# Shaping a minibinder for a Rhodopirellula sigma factor

The target is an ECF-like RNA polymerase sigma-70 protein from Rhodopirellula baltica. Its binding site is mostly helical and mixes nonpolar side chains with charged ones, notably arginines.

Target sequence: MDSRQQQAEFVRLLSANHRRIQSFILTLLPDQDLAQDAMQNTSVVMWQKFQQFEPGTDFTAWAFRIARYEVLALMRIHGKVRMIFDESLCESIADDVERHGANVDVRMQILNECLSMLSAKDSELLTRRYEEGATIKSVAESVGRPIEGMYKAMSRIHRALFECTRRKLATSE

Starting binder, 63 residues: MSEEEEEELEEEVIEIIKSIFENSDSPEEVMDNFERAMDKADENKRDALDKYLLPMFLYMILL

Co-folded model of the target and the binder:
């Protein structure tokens, strides 16, 4: 296969699988900017290794292995706990995404809607919590609140988002 | 805290997370059981558990 045919085939396969790869990355790394970086890095690595991809084998599985590696690398760089997704949990997540991948775009849209409905104060707390290197303690100190109150605030915020997304999913699915 | 103590804590926390998923029949139960684990945990364990809140939440929402 000449270089132009190889480029065209890669673009075709990447385009056909783009949303699945992006959804897998967002599940593992739910930060829009970092997920975008991971997707870009994954695409570059996939192109560099495309000559090694065996035609007729599972492109999605091959792409997920590369994407998982790139997500873990970014998590290490940005201080995310790399132990969050041990190998068996990551494999379980990958299997679930493959079975339910068509719904991830809808679920992501719903989550973004629910995030937009948070109060400005709660949105700020959530943003601070997921900044590089942040802990519940550091967020509590930065806003002058007791650490016990911050644990409760984070739990409340995540439950509100969970319930909002659950309600919207029940009406859309 | 020594490196050995940190590894033991992290392994314990991962087992708690796995147990929550294994013993929960619904996403609501997962959230409830995680909150109970946070309430019962000492400061070090609570901090370690909190690192898993976002991944657990997104797993439940997106999958």
């Amino acid at each position: 296969m000449d270089s132009r045919q190889q480029q065209a085939e890669f673009v075709r396969l990447l385009s056909a699988n783009h949303r699945r790869i992006q959804s897998f990355i967002l599940t593992l790394l739910p930060d829009q900017d970092l997920a975008q970086d991971a997707m870009q890095n994954t695409s570059v690595v996939m192109w560099q290794k495309f000559q090694q991809f065996e035609p007729g084998t599972d492109f999605t599985a091959w792409a997920f292995r590369i994407a998982r590696y790139e997500v873990l690398a970014l998590m290490r760089i940005h201080g995310k706990v790399r132990m969050i997704f041990d190998e068996s949990l990551c494999e379980s997540i990958a299997d679930d995404v493959e079975r339910h991948g068509a719904n991830v775009d809808v679920r992501m849209q719903i989550l973004n809607e629910c995030l937009s409905m948070l109060s400005a104060k709660d949105s700020e707390l959530l943003t601070r919590r997921y900044e590089e290197g942040a802990t519940i303690k550091s967020v509590a100190e930065s806003v002058g609140r007791p650490i016990e109150g911050m644990y409760k605030a984070m739990s409340r915020i995540h439950r509100a988002l969970f319930e909002c997304t659950r309600r919207k999913l029940a009406t859309s699915e | 805290m020594s490196e050995e103590e940190e590894e033991e804590l992290e392994e314990e926390v991962i087992e708690i997370i796995k147990s929550i998923f294994e013993n929960s029949d619904s996403p609501e139960e997962v959230m409830d059981n995680f909150e109970r684990a946070m309430d019962k945990a000492d400061e070090n364990k609570r901090d370690a558990l909190d690192k898993y809140l976002l991944p657990m939440f997104l797993y439940m929402i997106l999958l």

None of these binders was made or tested, so all structures and outcomes are computed.

At the start, binder helix 2 lies against target R159 and F162, while helix 3 runs from target E148 and Y151 toward M108 and I93. Each round alters the working design, the best so far, and is judged against it.

## Round 1: D50V

Is D50V tolerated without loss of affinity? No, predicted affinity drops, and D50 stays. In helix 3, this aspartate forms a salt bridge with target R129 and touches I136. Valine keeps I136 and adds target Y151 but cannot pair with a charge, which may explain the cost. Binder E28 also loses its bridge to target R166.

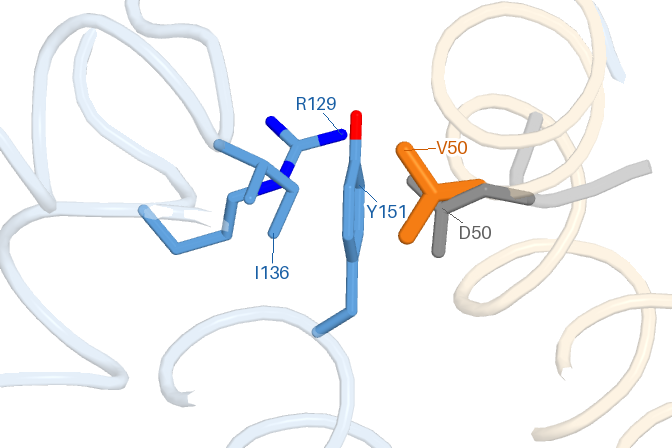
D50V beside target R129, I136 and Y151, with the old side chain gray, the new one orange and target residues blue. Dashes in these pictures mark polar contacts in a single prediction; the text counts only contacts that most of the models share.

## Round 2: D32L/D47N/L63M

Suppose D32L/D47N/L63M is introduced: what happens to binding? Little difference is predicted, and the working design stands. In helix 2, leucine gives up D32's salt bridge to target R159. Binder residue 47 only grazes the target either way, and the terminal methionine loosens L63's contact with target D96 and V97. The binder shifts, and the contacts do not explain why these losses cost so little.

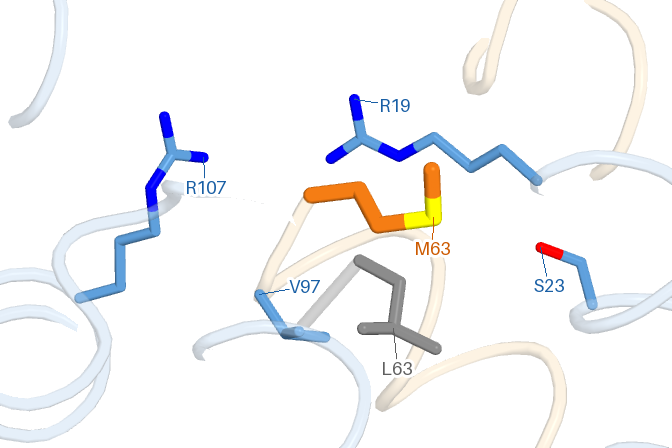
L63M near target V97 and R107, with the old binder overlaid on the new pose.

## Round 3: E28R/Y52N/Y59F

Does the E28R/Y52N/Y59F variant hold onto the target as well as before? No, its modelled hold is weaker, and it is set aside. Reversing the charge at binder 28 trades target R166 and F162 for a salt bridge to E163. Binder N52 scarcely reaches target I84, where tyrosine rested, and F59 lacks the hydroxyl that could bond to target D96. Any of these might be responsible.

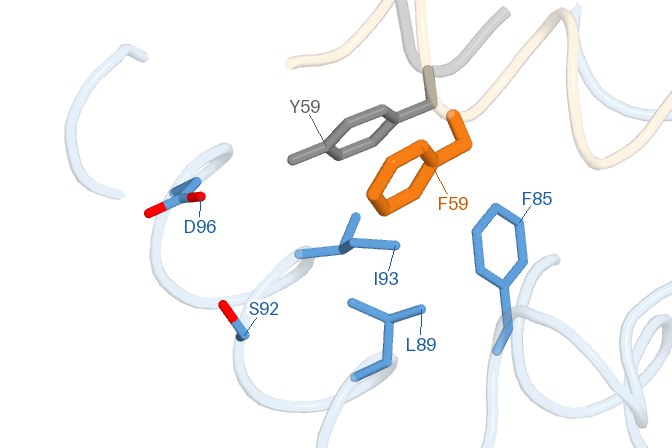
Y59F among target F85, L89, I93 and D96.

## Round 4: I61F

Should I61F go into the working design? No, it is predicted to undermine binding. Near the end of helix 3, the ring gains target I110 and L111 but leaves F162, while binder F57 loses target H158. The extra bulk may disturb neighboring packing.

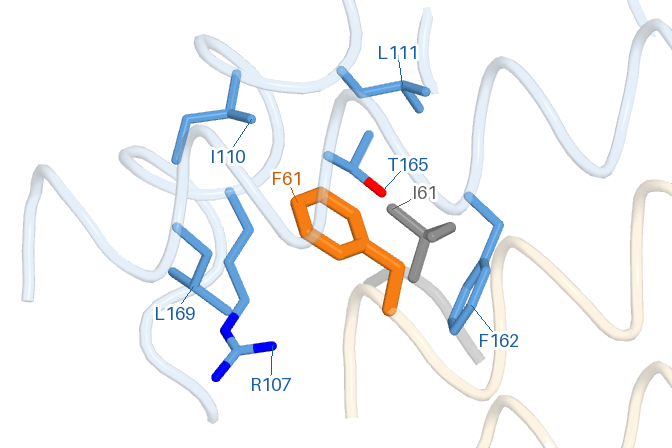
I61F with target R107, I110, L111, F162 and T165.

## Round 5: M38S/L53F/M60L

After M38S/L53F/M60L, does binding go down? No, computed binding goes up, and all three changes carry forward. Binder F53 lies against target H158 as leucine did, and an aromatic ring may suit that histidine better. Binder S38 gives up target Y151, and L60 loses a faint touch on target R107.

The binder also repositions, bringing its D47 against target T135 and into a salt bridge with R129. No single change can be given the credit.

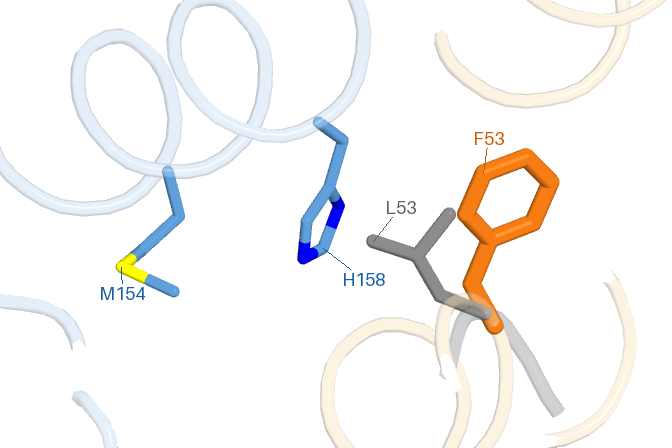
L53F beside target M154 and H158.

## Round 6: I14L

What is the likely effect of I14L? A loss in binding is predicted, so I14 stays. This helix 1 residue moves from target M83 to I84, the binder shifts, and its E35 loses a hydrogen bond to target S155. Other contacts form, leaving the cause uncertain.

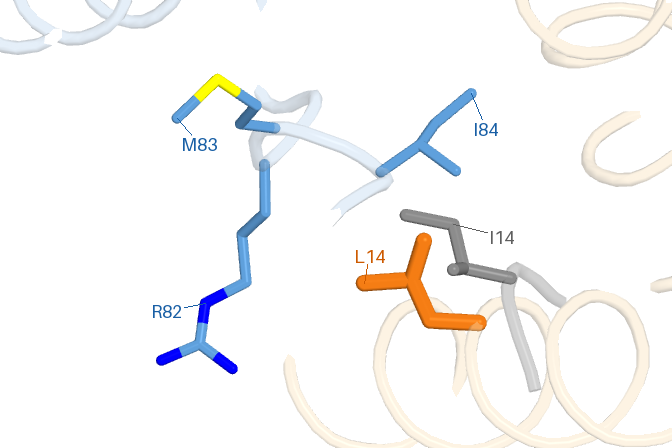
I14L near target R82, M83 and I84.

## Round 7: I14D

Is I14D tolerated without loss of affinity? No, modelled affinity falls, and the change is dropped. Aspartate only brushes target M83, and the binder again moves and loses its bond to target S155. Since nonpolar leucine also fares worse, isoleucine's shape may matter as well as its greasiness.

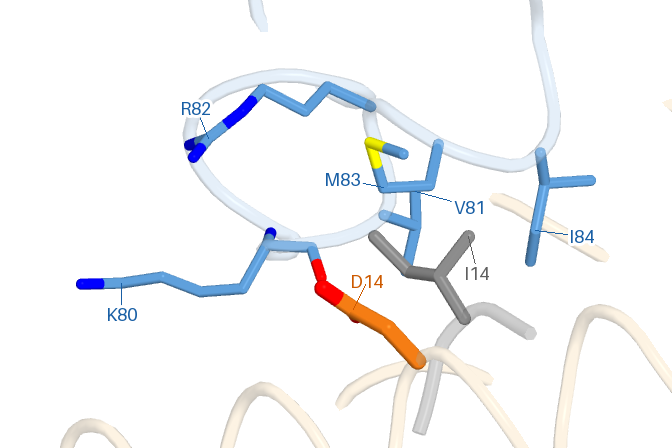
I14D alongside target K80 through I84.

## Round 8: I61V

Suppose the binder carries I61V: what happens to binding? It is predicted to stay about level, and I61 remains. The smaller side chain exchanges target F162 for T165, while binder L62 moves from target L111 to T27 and M108. This position seems to accept a compact branched residue more readily than a ring.

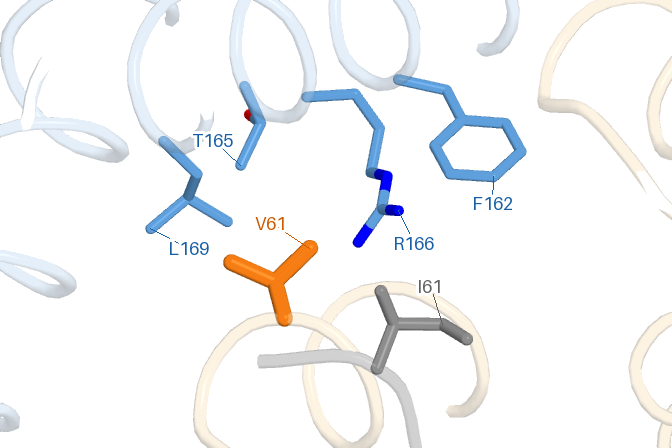
I61V with target F162, T165, R166 and L169.

## Round 9: D50V

Does the working design hold on as well with D50V? Yes, and even better in the prediction, so V50 is adopted. Aspartate's salt bridge gives way to packing against target R129 and Y151, with I136 retained and a backbone hydrogen bond to Y130. Binder E43 also engages target Y151.

The same change is unfavorable in round 1. A plausible difference is that binder D47 has paired with target R129 since round 5, freeing position 50 for a nonpolar role.

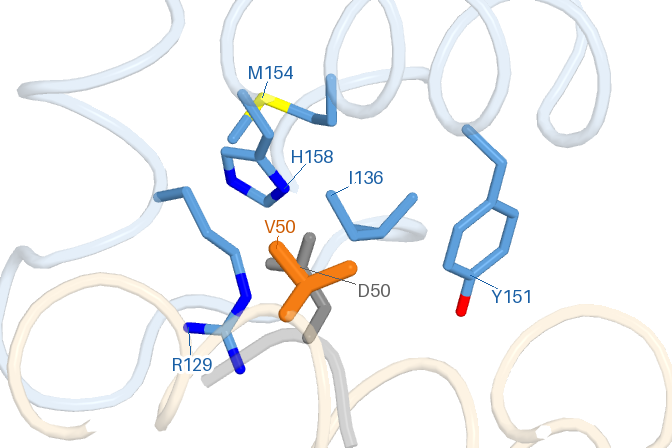
D50V among target R129, I136, Y151 and M154.

## Round 10: Y52F

Should Y52F be taken forward? Yes, it is expected to boost binding and joins the working design. Both rings sit against target P30 and I84, so the contacts offer no clear explanation. Shedding a hydroxyl may suit these nonpolar neighbors.

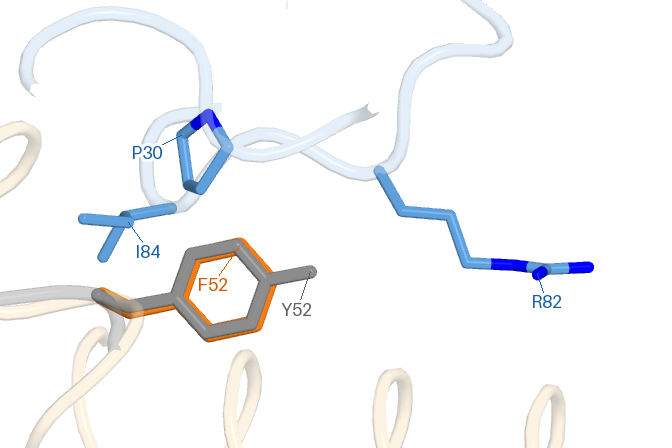
Y52F beside target P30, R82 and I84.

## Round 11: D47E/F52Y/L63Q

Does binding decline after D47E/F52Y/L63Q? Yes, predicted binding falls sharply, and none is kept. Binder E47 reaches the backbone of target K137 but loses the R129 salt bridge. Binder Y52 undoes the previous change and leaves target P30, while Q63 gains a backbone hydrogen bond to target R107. Binder D39 also approaches the like-charged target E148. This round cannot separate these effects.

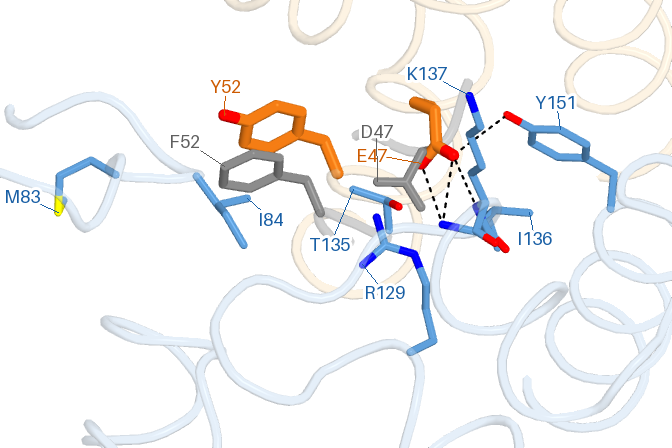
D47E and F52Y with target I84, R129, I136, K137 and Y151.

## Round 12: P55G

What is P55G likely to do? A large loss of binding is predicted, so P55 stays. In helix 3, proline nestles against target P30 and I84, whereas glycine merely skims T27 and M83. The binder shifts, losing contacts from its K51, L58 and L62. Glycine probably removes both packing surface and backbone rigidity.

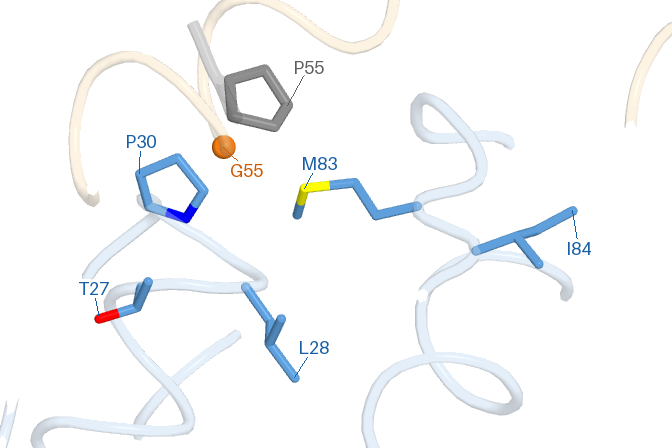
P55G near target T27, P30, M83 and I84.

## Round 13: L58T

Is L58T tolerated without loss of affinity? Yes, computed affinity even improves, and T58 is kept. In helix 3, threonine retains target M108 and adds L111, while binder I61 and L62 settle against target R107 and M108, respectively. The smaller residue may let this end of the helix fit more closely, although contacts with target I84 are lost.

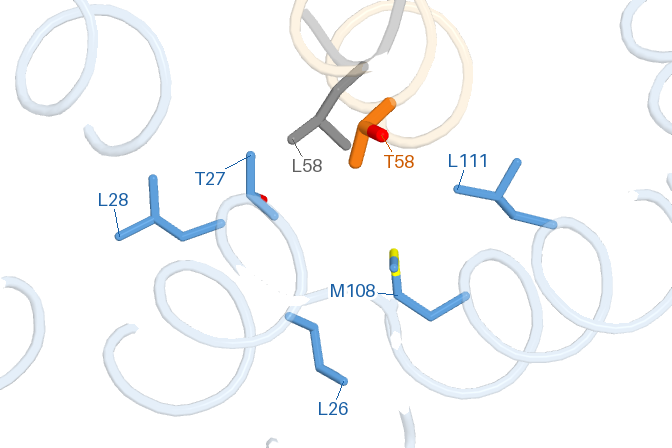
L58T with target T27, M108 and L111.

## Round 14: D47E

Suppose D47E is introduced alone: what happens to binding? It is predicted to weaken greatly, and D47 stays. Glutamate preserves the salt bridge to target R129 and even adds hydrogen bonds to K137 and Y151. However, binder V50 loses target M154, and binder I61 stops packing against target R107. The longer side chain may displace the helix, and it could account for much of the loss in round 11.

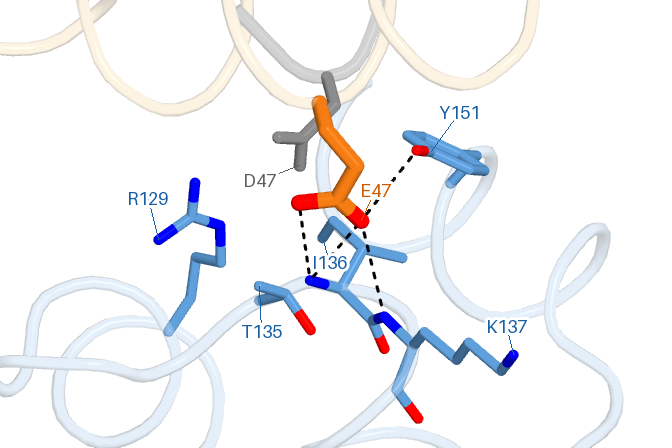
D47E among target R129, T135, I136, K137 and Y151.

## Round 15: P55G

With T58 in place, does the P55G variant hold on as well? No, its predicted hold is far poorer, and proline remains. P55 now rests on target F85. With glycine, the binder cannot be placed reliably, so there are no new contacts to interpret, but the result agrees with round 12.

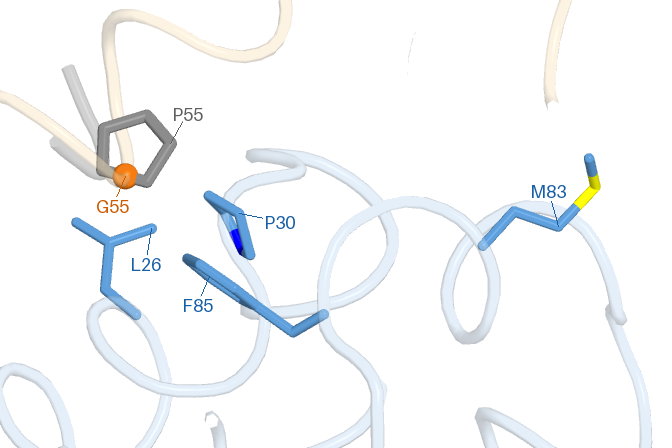
P55G near target L26, P30, M83 and F85.

## Round 16: F34S

Should F34S join the working design? No, it is predicted to undermine binding severely. In helix 2, F34 hardly meets target H158, and serine makes no lasting contact. Yet the binder shifts, and its V50 loses target I136 and M154. The ring may support the binder's own fold and so position the interface indirectly.

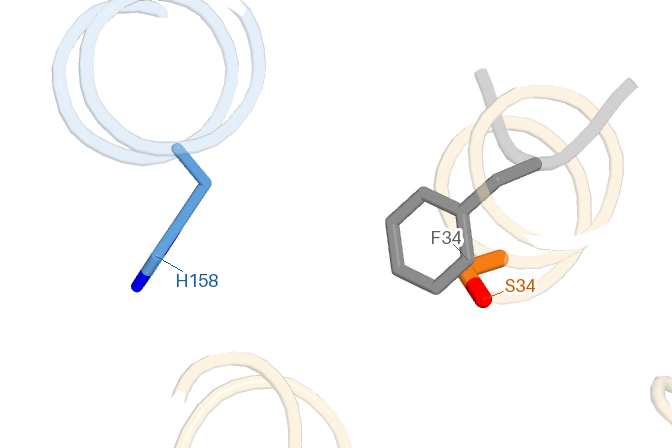
F34S beside target H158.

## The resulting design

The best design comes from round 13 and carries M38S/D50V/Y52F/L53F/L58T/M60L. It is predicted to bind far better than the start, with a confidently modelled interface.

Final sequence: MSEEEEEELEEEVIEIIKSIFENSDSPEEVMDNFERASDKADENKRDALVKFFLPMFTYLILL

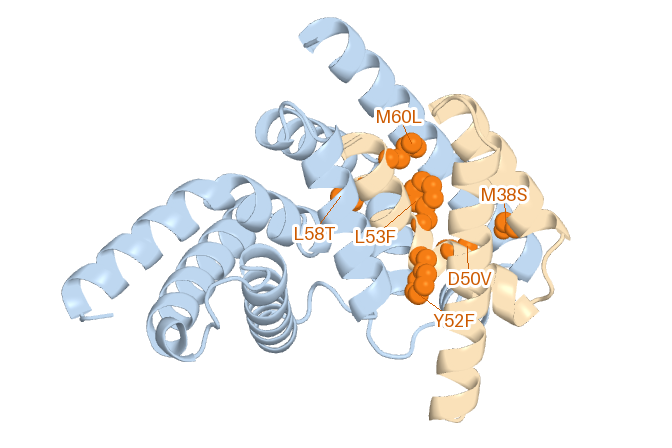
The final complex, with the target pale blue, the binder pale orange and side chains that differ from the start as orange spheres.

## What this target wants

The predictions favor an interface carried mainly by binder helix 3. Its polar beginning places E43 on target Y151, R46 by target E148 and a short acid, D47, on target R129. With that arginine paired, valine suits binder position 50.

Further along, they favor phenylalanine at binder 52, proline at 55, threonine at 58 and a compact branched residue at 61. Binder F53 covers target H158, F57 meets target L111 and F162, and Y59 bonds to target D96, though none is varied alone. In helix 2, binder M31 rests on target F162, while D32 and E35 pair with target R159.

The predictions argue most strongly against glutamate at binder 47, glycine at 55 and serine at 34. They also disfavor phenylalanine at 61, leucine or aspartate at 14, and valine at 50 before target R129 has another acidic partner.